The binder covers a broad surface of an Fe2OG dioxygenase domain-containing protein from Sphingomonadales, running from an exposed strand near the target's N-terminus across a group of aromatic loops. The 92-residue minibinder lays a strand against the former and helices against the latter. All structures and binding outcomes here are computer predictions, and none has been measured.

Target sequence: MKNVWEVWTSAFTDAECDAIVKRAESYSEQDATIGFSGNLRSDLGYRTSTVRWLDAAREKDIVSRIMDFVRPSNRTNFGVEIDAPYELQFTEYRATNKGHYDWHQDVWLESPRPYARKLSVVVQLSQAQDYKGGEFEFFGLANPGETFLPRGSLLIFPSFLQHRVLPVLDGTRRSLVTWVEGPNWR

Starting binder: SKRDHMTTVTYDDPNGGGSGEVTRYSYKPSLPVVKEQLLMAAREMKEYLEEEGADPEIIDAIQDVIDFIESDDFDWDELMSKMDDVQDLINQ

The predicted pose of the binder on its target:
Amino acid sequence: MKNVWEVWTSAFTDAECDAIVKRAESYSEQDATIGFSGNLRSDLGYRTSTVRWLDAAREKDIVSRIMDFVRPSNRTNFGVEIDAPYELQFTEYRATNKGHYDWHQDVWLESPRPYARKLSVVVQLSQAQDYKGGEFEFFGLANPGETFLPRGSLLIFPSFLQHRVLPVLDGTRRSLVTWVEGPNWR
Amino acid sequence: SKRDHMTTVTYDDPNGGGSGEVTRYSYKPSLPVVKEQLLMAAREMKEYLEEEGADPEIIDAIQDVIDFIESDDFDWDELMSKMDDVQDLINQ
């Protein structure tokens, strides 16, 4: 692994981002949870956001577009055994409740699948002028900062990296999140 | 500076949609930082699971990750294998 994270701008156009937001409206909204081993719970001090779980099998265009960036990135940098993502999470962080997600990693979470998360992918779905706060940060590393502000940008990083989303102070920050999984060595 | 290891290049959209930029953060000197945050995450998870009375097999697997990261034999493929073992036990 040569790079700890990558950001690809213009992975999705504004029209494509609008279409994703509209498609997400057809899925149920839920409070985001945290937890482990059947003890999933809401902890608003740790994570405050809402999620909609899009069906990756129905949203093949979105999955295909994400993989157009993930596959070249993986070949040249991350080099993990991967399959197409199973899950698509549409996430909203709202200023109304200081939406945020404290320090976490995307691995070692309960999953309905036998696969393990290898790469995390975040697509920016909000225009930078539509919110304040909500910065994406890596623990102890350089942050994407301005490189991840443009709508339609795609961030890729190993799922074991600790990261957070700072509180949204104005407006709403929307993102599409997925995890590129690989088979266990069994 | 951490930002000294950022590179930005132009890429052509494989589907003919124009061009964009890819920014890569290549910070190989950050491996000690990556190891430190992995240790912190593994130790916190172990403590949480001990407090919750989790299956000792899961706790032992997390301890194997901790011991490996603290060793001089760090290897990315082996780390991923050990992390997969923990995930597999969690999913049972």

Each round makes replacements in the best design so far and is judged against it. Residues belong to the binder unless assigned to the target.

Q: How does Lys2→His/Tyr11→Trp/Leu38→Glu/Glu52→Leu change binding?

A: It erodes predicted binding. His2 loses lysine's packing on target Leu141 and Ala142, Glu38 only grazes target Phe160, and Asp84 loses its salt bridge to target Lys118. Trp11 and Leu52 add contacts, apparently too little to compensate. A charge may suit the Phe160 ring poorly, but no single replacement can be blamed.

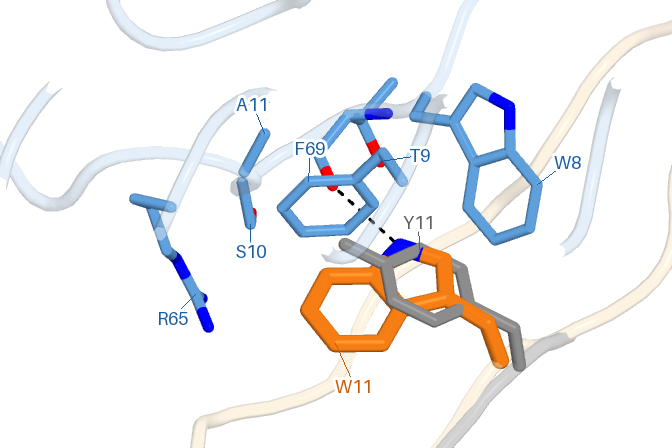
Tyr11→Trp near target Trp8, Ser10 and Phe69, with the old side chain gray, the new one orange and target residues blue. Here and below, any dashes link polar atoms that lie close in one sampled model; the description keeps to bonds found in a majority of the models.

Q: Is the binder improved by Asp84→Tyr?

A: It appears not; predicted binding worsens. This third-helix position trades its salt bridge with target Lys118 for packing on target Ala116 and Trp185. The charge pair is probably worth more than the ring.

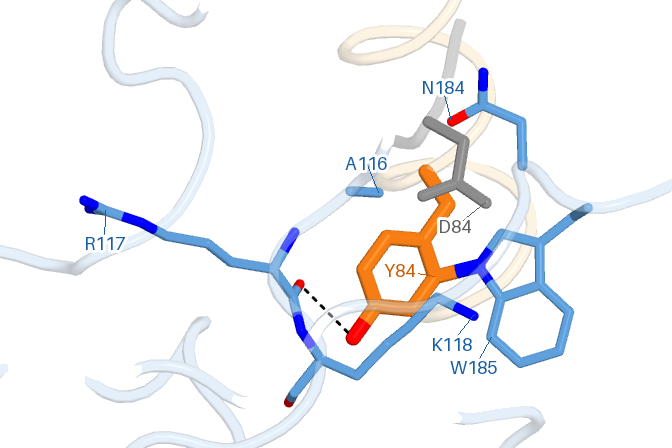
Asp84→Tyr beside target Ala116, Lys118 and Trp185.

Q: Is Arg24→Pro/Tyr27→Trp/Leu38→His/Asp84→Gln an upgrade?

A: No, it is a large predicted downgrade, and the binder finds no reliable placement. Arg24 and Asp84 had formed salt bridges with target Glu6 and Lys118, and Leu38 had rested on target Phe160. Proline, lacking a backbone NH, may also distort the second strand.

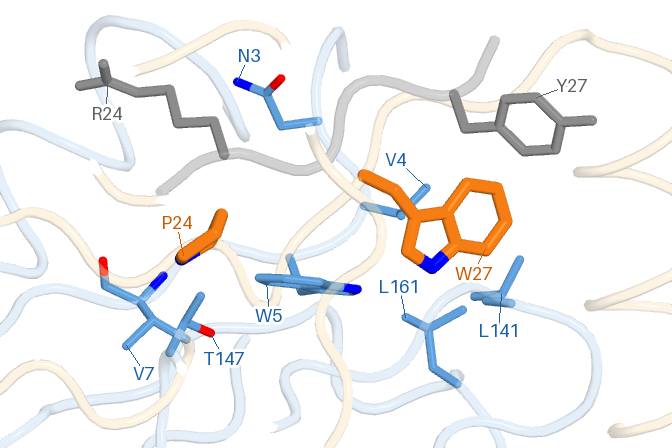
Tyr27→Trp and Arg24→Pro laid onto the earlier design's pose, with target Asn3, Val4 and Trp5.

Q: Does Asp88→Tyr represent an improvement?

A: Yes, a predicted improvement, and it is carried forward. On the third helix, aspartate's hydrogen bond to target Asn184 and salt bridge to target Arg186 give way to a faint touch on Asn184, so local contacts do not explain the gain. The second strand is now modelled two residues out of its starting register, with Tyr27 taking over from Tyr25 against target Val4 and Trp5.

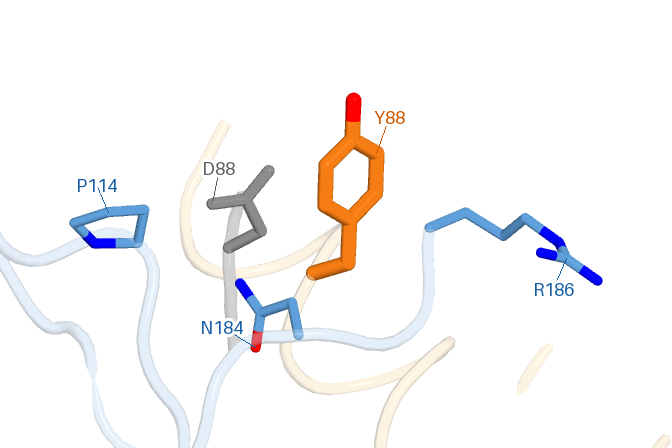
Asp88→Tyr near target Pro114, Asn184 and Arg186.

Q: Is Tyr27→Glu/Met45→Gly/Ile62→Ala/Asp85→Tyr better, worse or a tie?

A: Far worse in the prediction, and the binder shifts. Glu27 loses the backbone pairing and packing with target Val4 and Trp5. Gly45 and Ala62 no longer reach target Trp108, while Tyr85 loses contact with target Trp185. Stripping nonpolar bulk from both strand and helices is a likely cause, and glycine may also loosen the first helix.

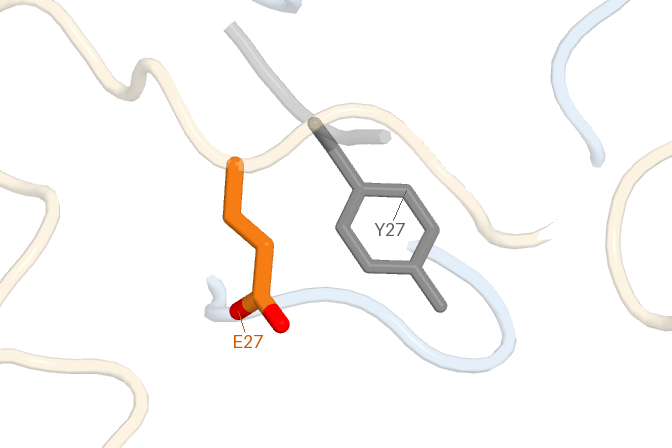
Tyr27→Glu, with the old binder laid onto the new pose and no target residue close enough to draw.

Q: Can Leu31→Asn/Glu44→Met/Phe74→Met/Asp85→Gly be regarded as beneficial?

A: No, it is predicted to be detrimental. Met44, on the first helix, gains packing on target Trp103 and Gln162. However, positions 31 and 74 lose touch with target Met1, and Gly85 gives up target Trp185. Together these losses seem to outweigh the gain.

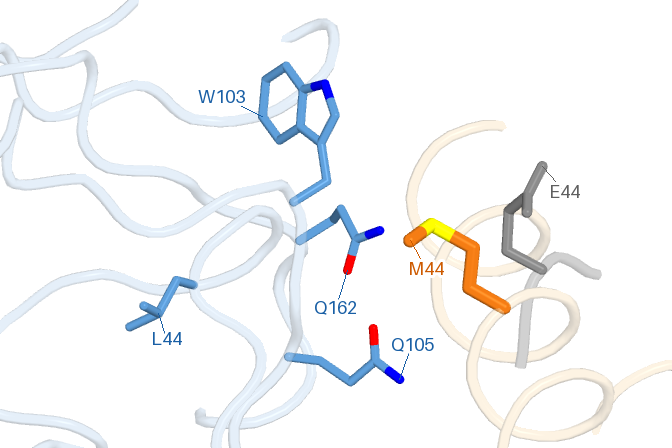
Glu44→Met with target Trp103, Gln105 and Gln162.

Q: What does Ala41→Leu do to binding?

A: It leaves predicted binding about as is, and alanine stays. The larger first-helix side chain packs on target Gln105 and Trp108 instead of target Gln162, apparently an even exchange.

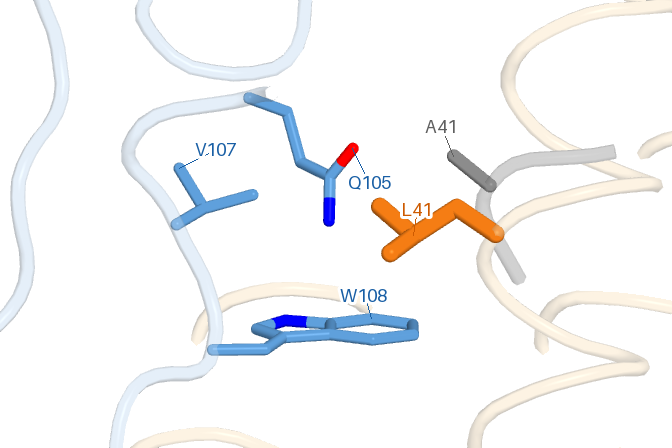
Ala41→Leu near target Gln105, Val107 and Trp108, with the old binder laid onto the new pose.

Q: Does Arg24→Lys/Tyr48→Arg/Asp84→Gly/Gln87→Arg improve the binder?

A: It appears not; computed binding worsens and the binder moves. Lys24 keeps the charge but loses arginine's salt bridge to target Glu6 and hydrogen bond to target Thr76. Gly84 drops the bridge to target Lys118, and Arg87 loses hydrogen bonds to the backbone of target Trp108 and Leu109. Arg48 also brings a like charge near target Arg41. Any of these could contribute.

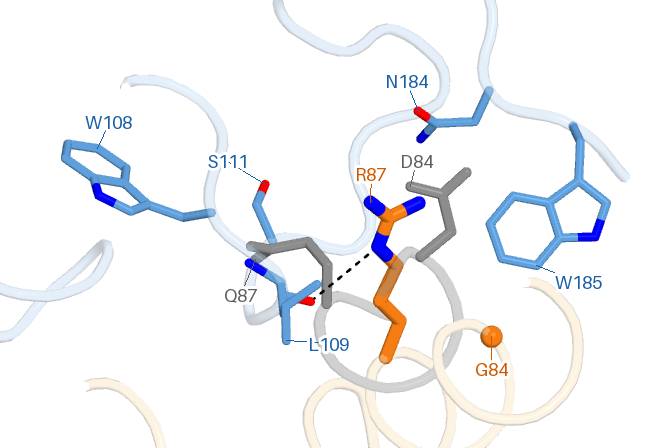
Gln87→Arg and Asp84→Gly near target Trp108, Leu109 and Trp185, with the old binder laid onto the new pose.

Q: Is Tyr25→Val/Tyr27→Phe an upgrade over the best design so far?

A: Yes, it is a predicted upgrade, and both are kept. Both second-strand positions preserve their backbone pairing. Val25 packs on target Trp5 in place of target Thr9, while Phe27 still covers target Val4, Trp5 and Ala142, giving up a hydrogen bond to Ala142's backbone. Valine's liking for strands may help, though the two effects cannot be separated.

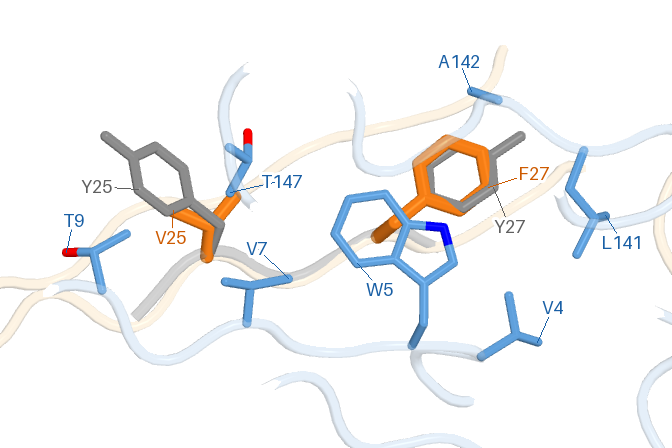
Tyr27→Phe and Tyr25→Val against target Val4, Trp5, Val7 and Ala142.

Q: Does Ala41→Leu represent an improvement in this updated design?

A: No, it is a predicted regression. Leucine packs on target Gln105 and Phe160, but position 41 loses its backbone hydrogen bond to Gln105, and both it and Gln37 stop packing on target Gln162. The same replacement was neutral earlier, which suggests that room for bulk depends on how the helix sits.

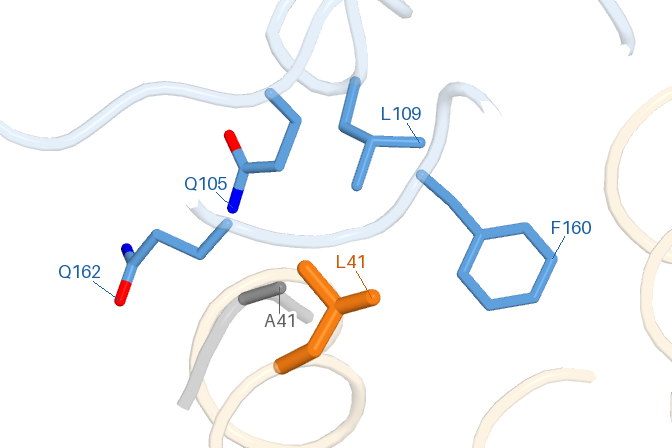
Ala41→Leu among target Gln105, Phe160 and Gln162.

Q: Which label fits Asp13→Glu/Asn91→Thr: better, worse or tie?

A: Worse, as modelled. Glu13, in a loop, fails to keep the salt bridge with target Arg65. Thr91, ending the third helix, loses hydrogen bonds to the backbone of target Ser111 and Tyr115. Side-chain length and shape seem to matter even when polarity is preserved.

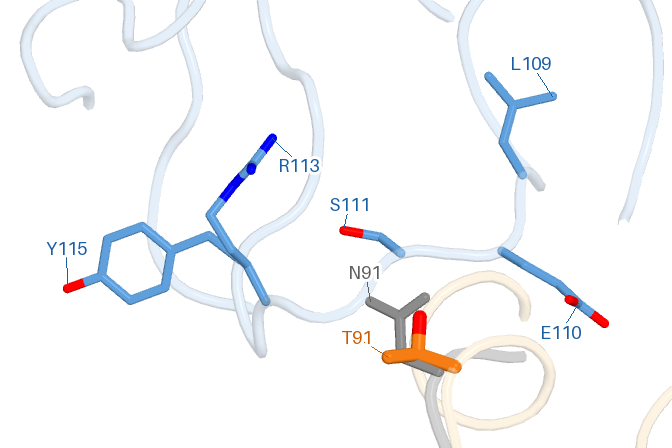
Asn91→Thr beside target Ser111, Arg113 and Tyr115.

Q: Is Arg24→Phe/Ala42→Val beneficial for engaging the target?

A: No, it is predicted to be highly detrimental, leaving no trustworthy bound arrangement. Phenylalanine cannot supply arginine's bonds to target Glu6 and Thr76. Branched valine may also fit poorly in the first helix, where Ala42 just brushed target Trp108.

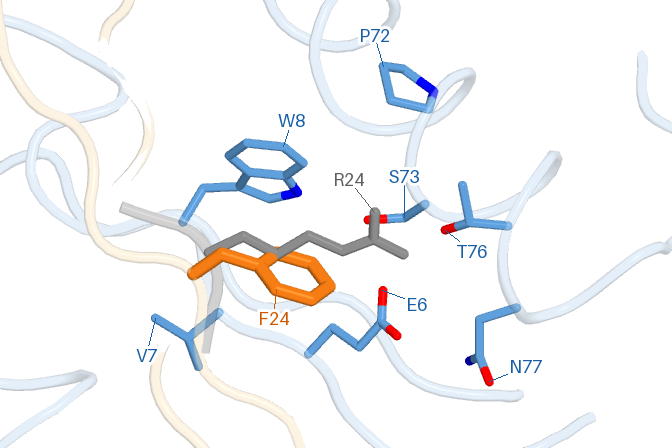
Arg24→Phe with target Glu6, Trp8 and Thr76.

Q: How does Phe74→Leu affect binding?

A: Predicted binding is essentially unchanged, and phenylalanine stays. Neither side chain makes a lasting target contact from this loop in the comparison, which probably explains the tolerance.

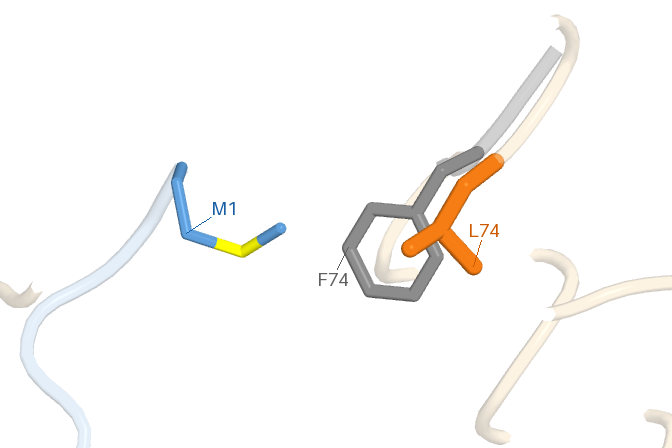
Phe74→Leu near target Met1.

Q: Is the binder improved by Asp4→Asn/Arg24→Gln/Leu38→Phe/Phe74→His?

A: It appears not; predicted binding worsens sharply. Gln24 still packs on target Trp8 and hydrogen-bonds to target Glu6, but the salt bridge and the bond to target Thr76 are gone. Phe38 stays on target Phe160, while Ile62 leaves target Trp108. Positions 4 and 74 make little or no contact. Losing arginine is a plausible cause, though unproven.

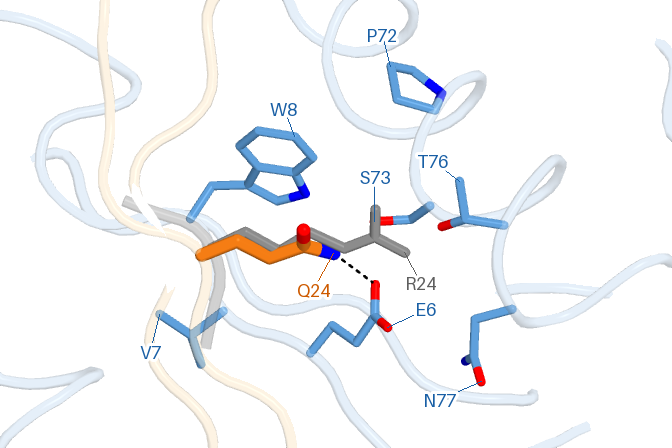
Arg24→Gln beside target Glu6, Trp8 and Thr76.

Q: Is Met6→Ile/Glu21→Leu/Gln37→Asn/Asp85→Tyr an upgrade?

A: Yes, it is a predicted upgrade, and all four are kept. Asn37 retains glutamine's hydrogen bonds to the backbone of target Phe139 and Gln162. Its shorter reach may draw the first helix closer, since Glu36, Ala41 and Ala42 gain packing. Tyr85 swaps a salt bridge with target Arg186 for packing on target Trp185. On the strands, Ile6 leaves target Trp5 and Leu21 only skims target Ser10. No one replacement can claim the gain.

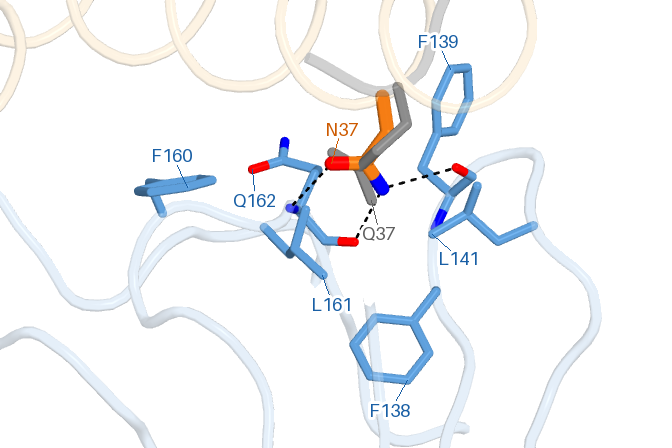
Gln37→Asn among target Phe139, Leu141, Leu161 and Gln162.

The best design overall carries Met6→Ile/Glu21→Leu/Tyr25→Val/Tyr27→Phe/Gln37→Asn/Asp85→Tyr/Asp88→Tyr. It is predicted to bind far better than the starting binder, through a confidently modelled interface.

Final binder: SKRDHITTVTYDDPNGGGSGLVTRVSFKPSLPVVKENLLMAAREMKEYLEEEGADPEIIDAIQDVIDFIESDDFDWDELMSKMDYVQYLINQ

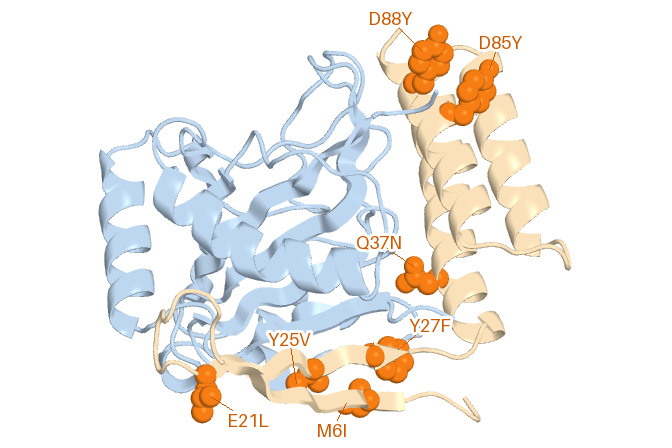
The final complex, with the target pale blue, the binder pale orange and side chains that differ from the start as orange spheres.

The predictions favor a binder strand paired with the target's backbone from Val4 to Thr9, with nonpolar Val25 and Phe27 along it. On the helices, they favor nonpolar Leu38, Met45, Ile62 and Met83 over target Trp108 and Phe160, and accept tyrosines at 85 and 88 beside target Trp185.

The favored polar contacts are specific: Arg24 with target Glu6, Asp84 with target Lys118, Asp13 with target Arg65, and the amides of Asn37, Gln87 and Asn91 with target loop backbones. Much of this evidence comes from grouped replacements, although Asp84 is tested alone.

The predictions argue against replacing Arg24 or Asp84, putting a charge at 27 or 38, shrinking the side chains that cover target Trp108, or enlarging Ala41 to leucine.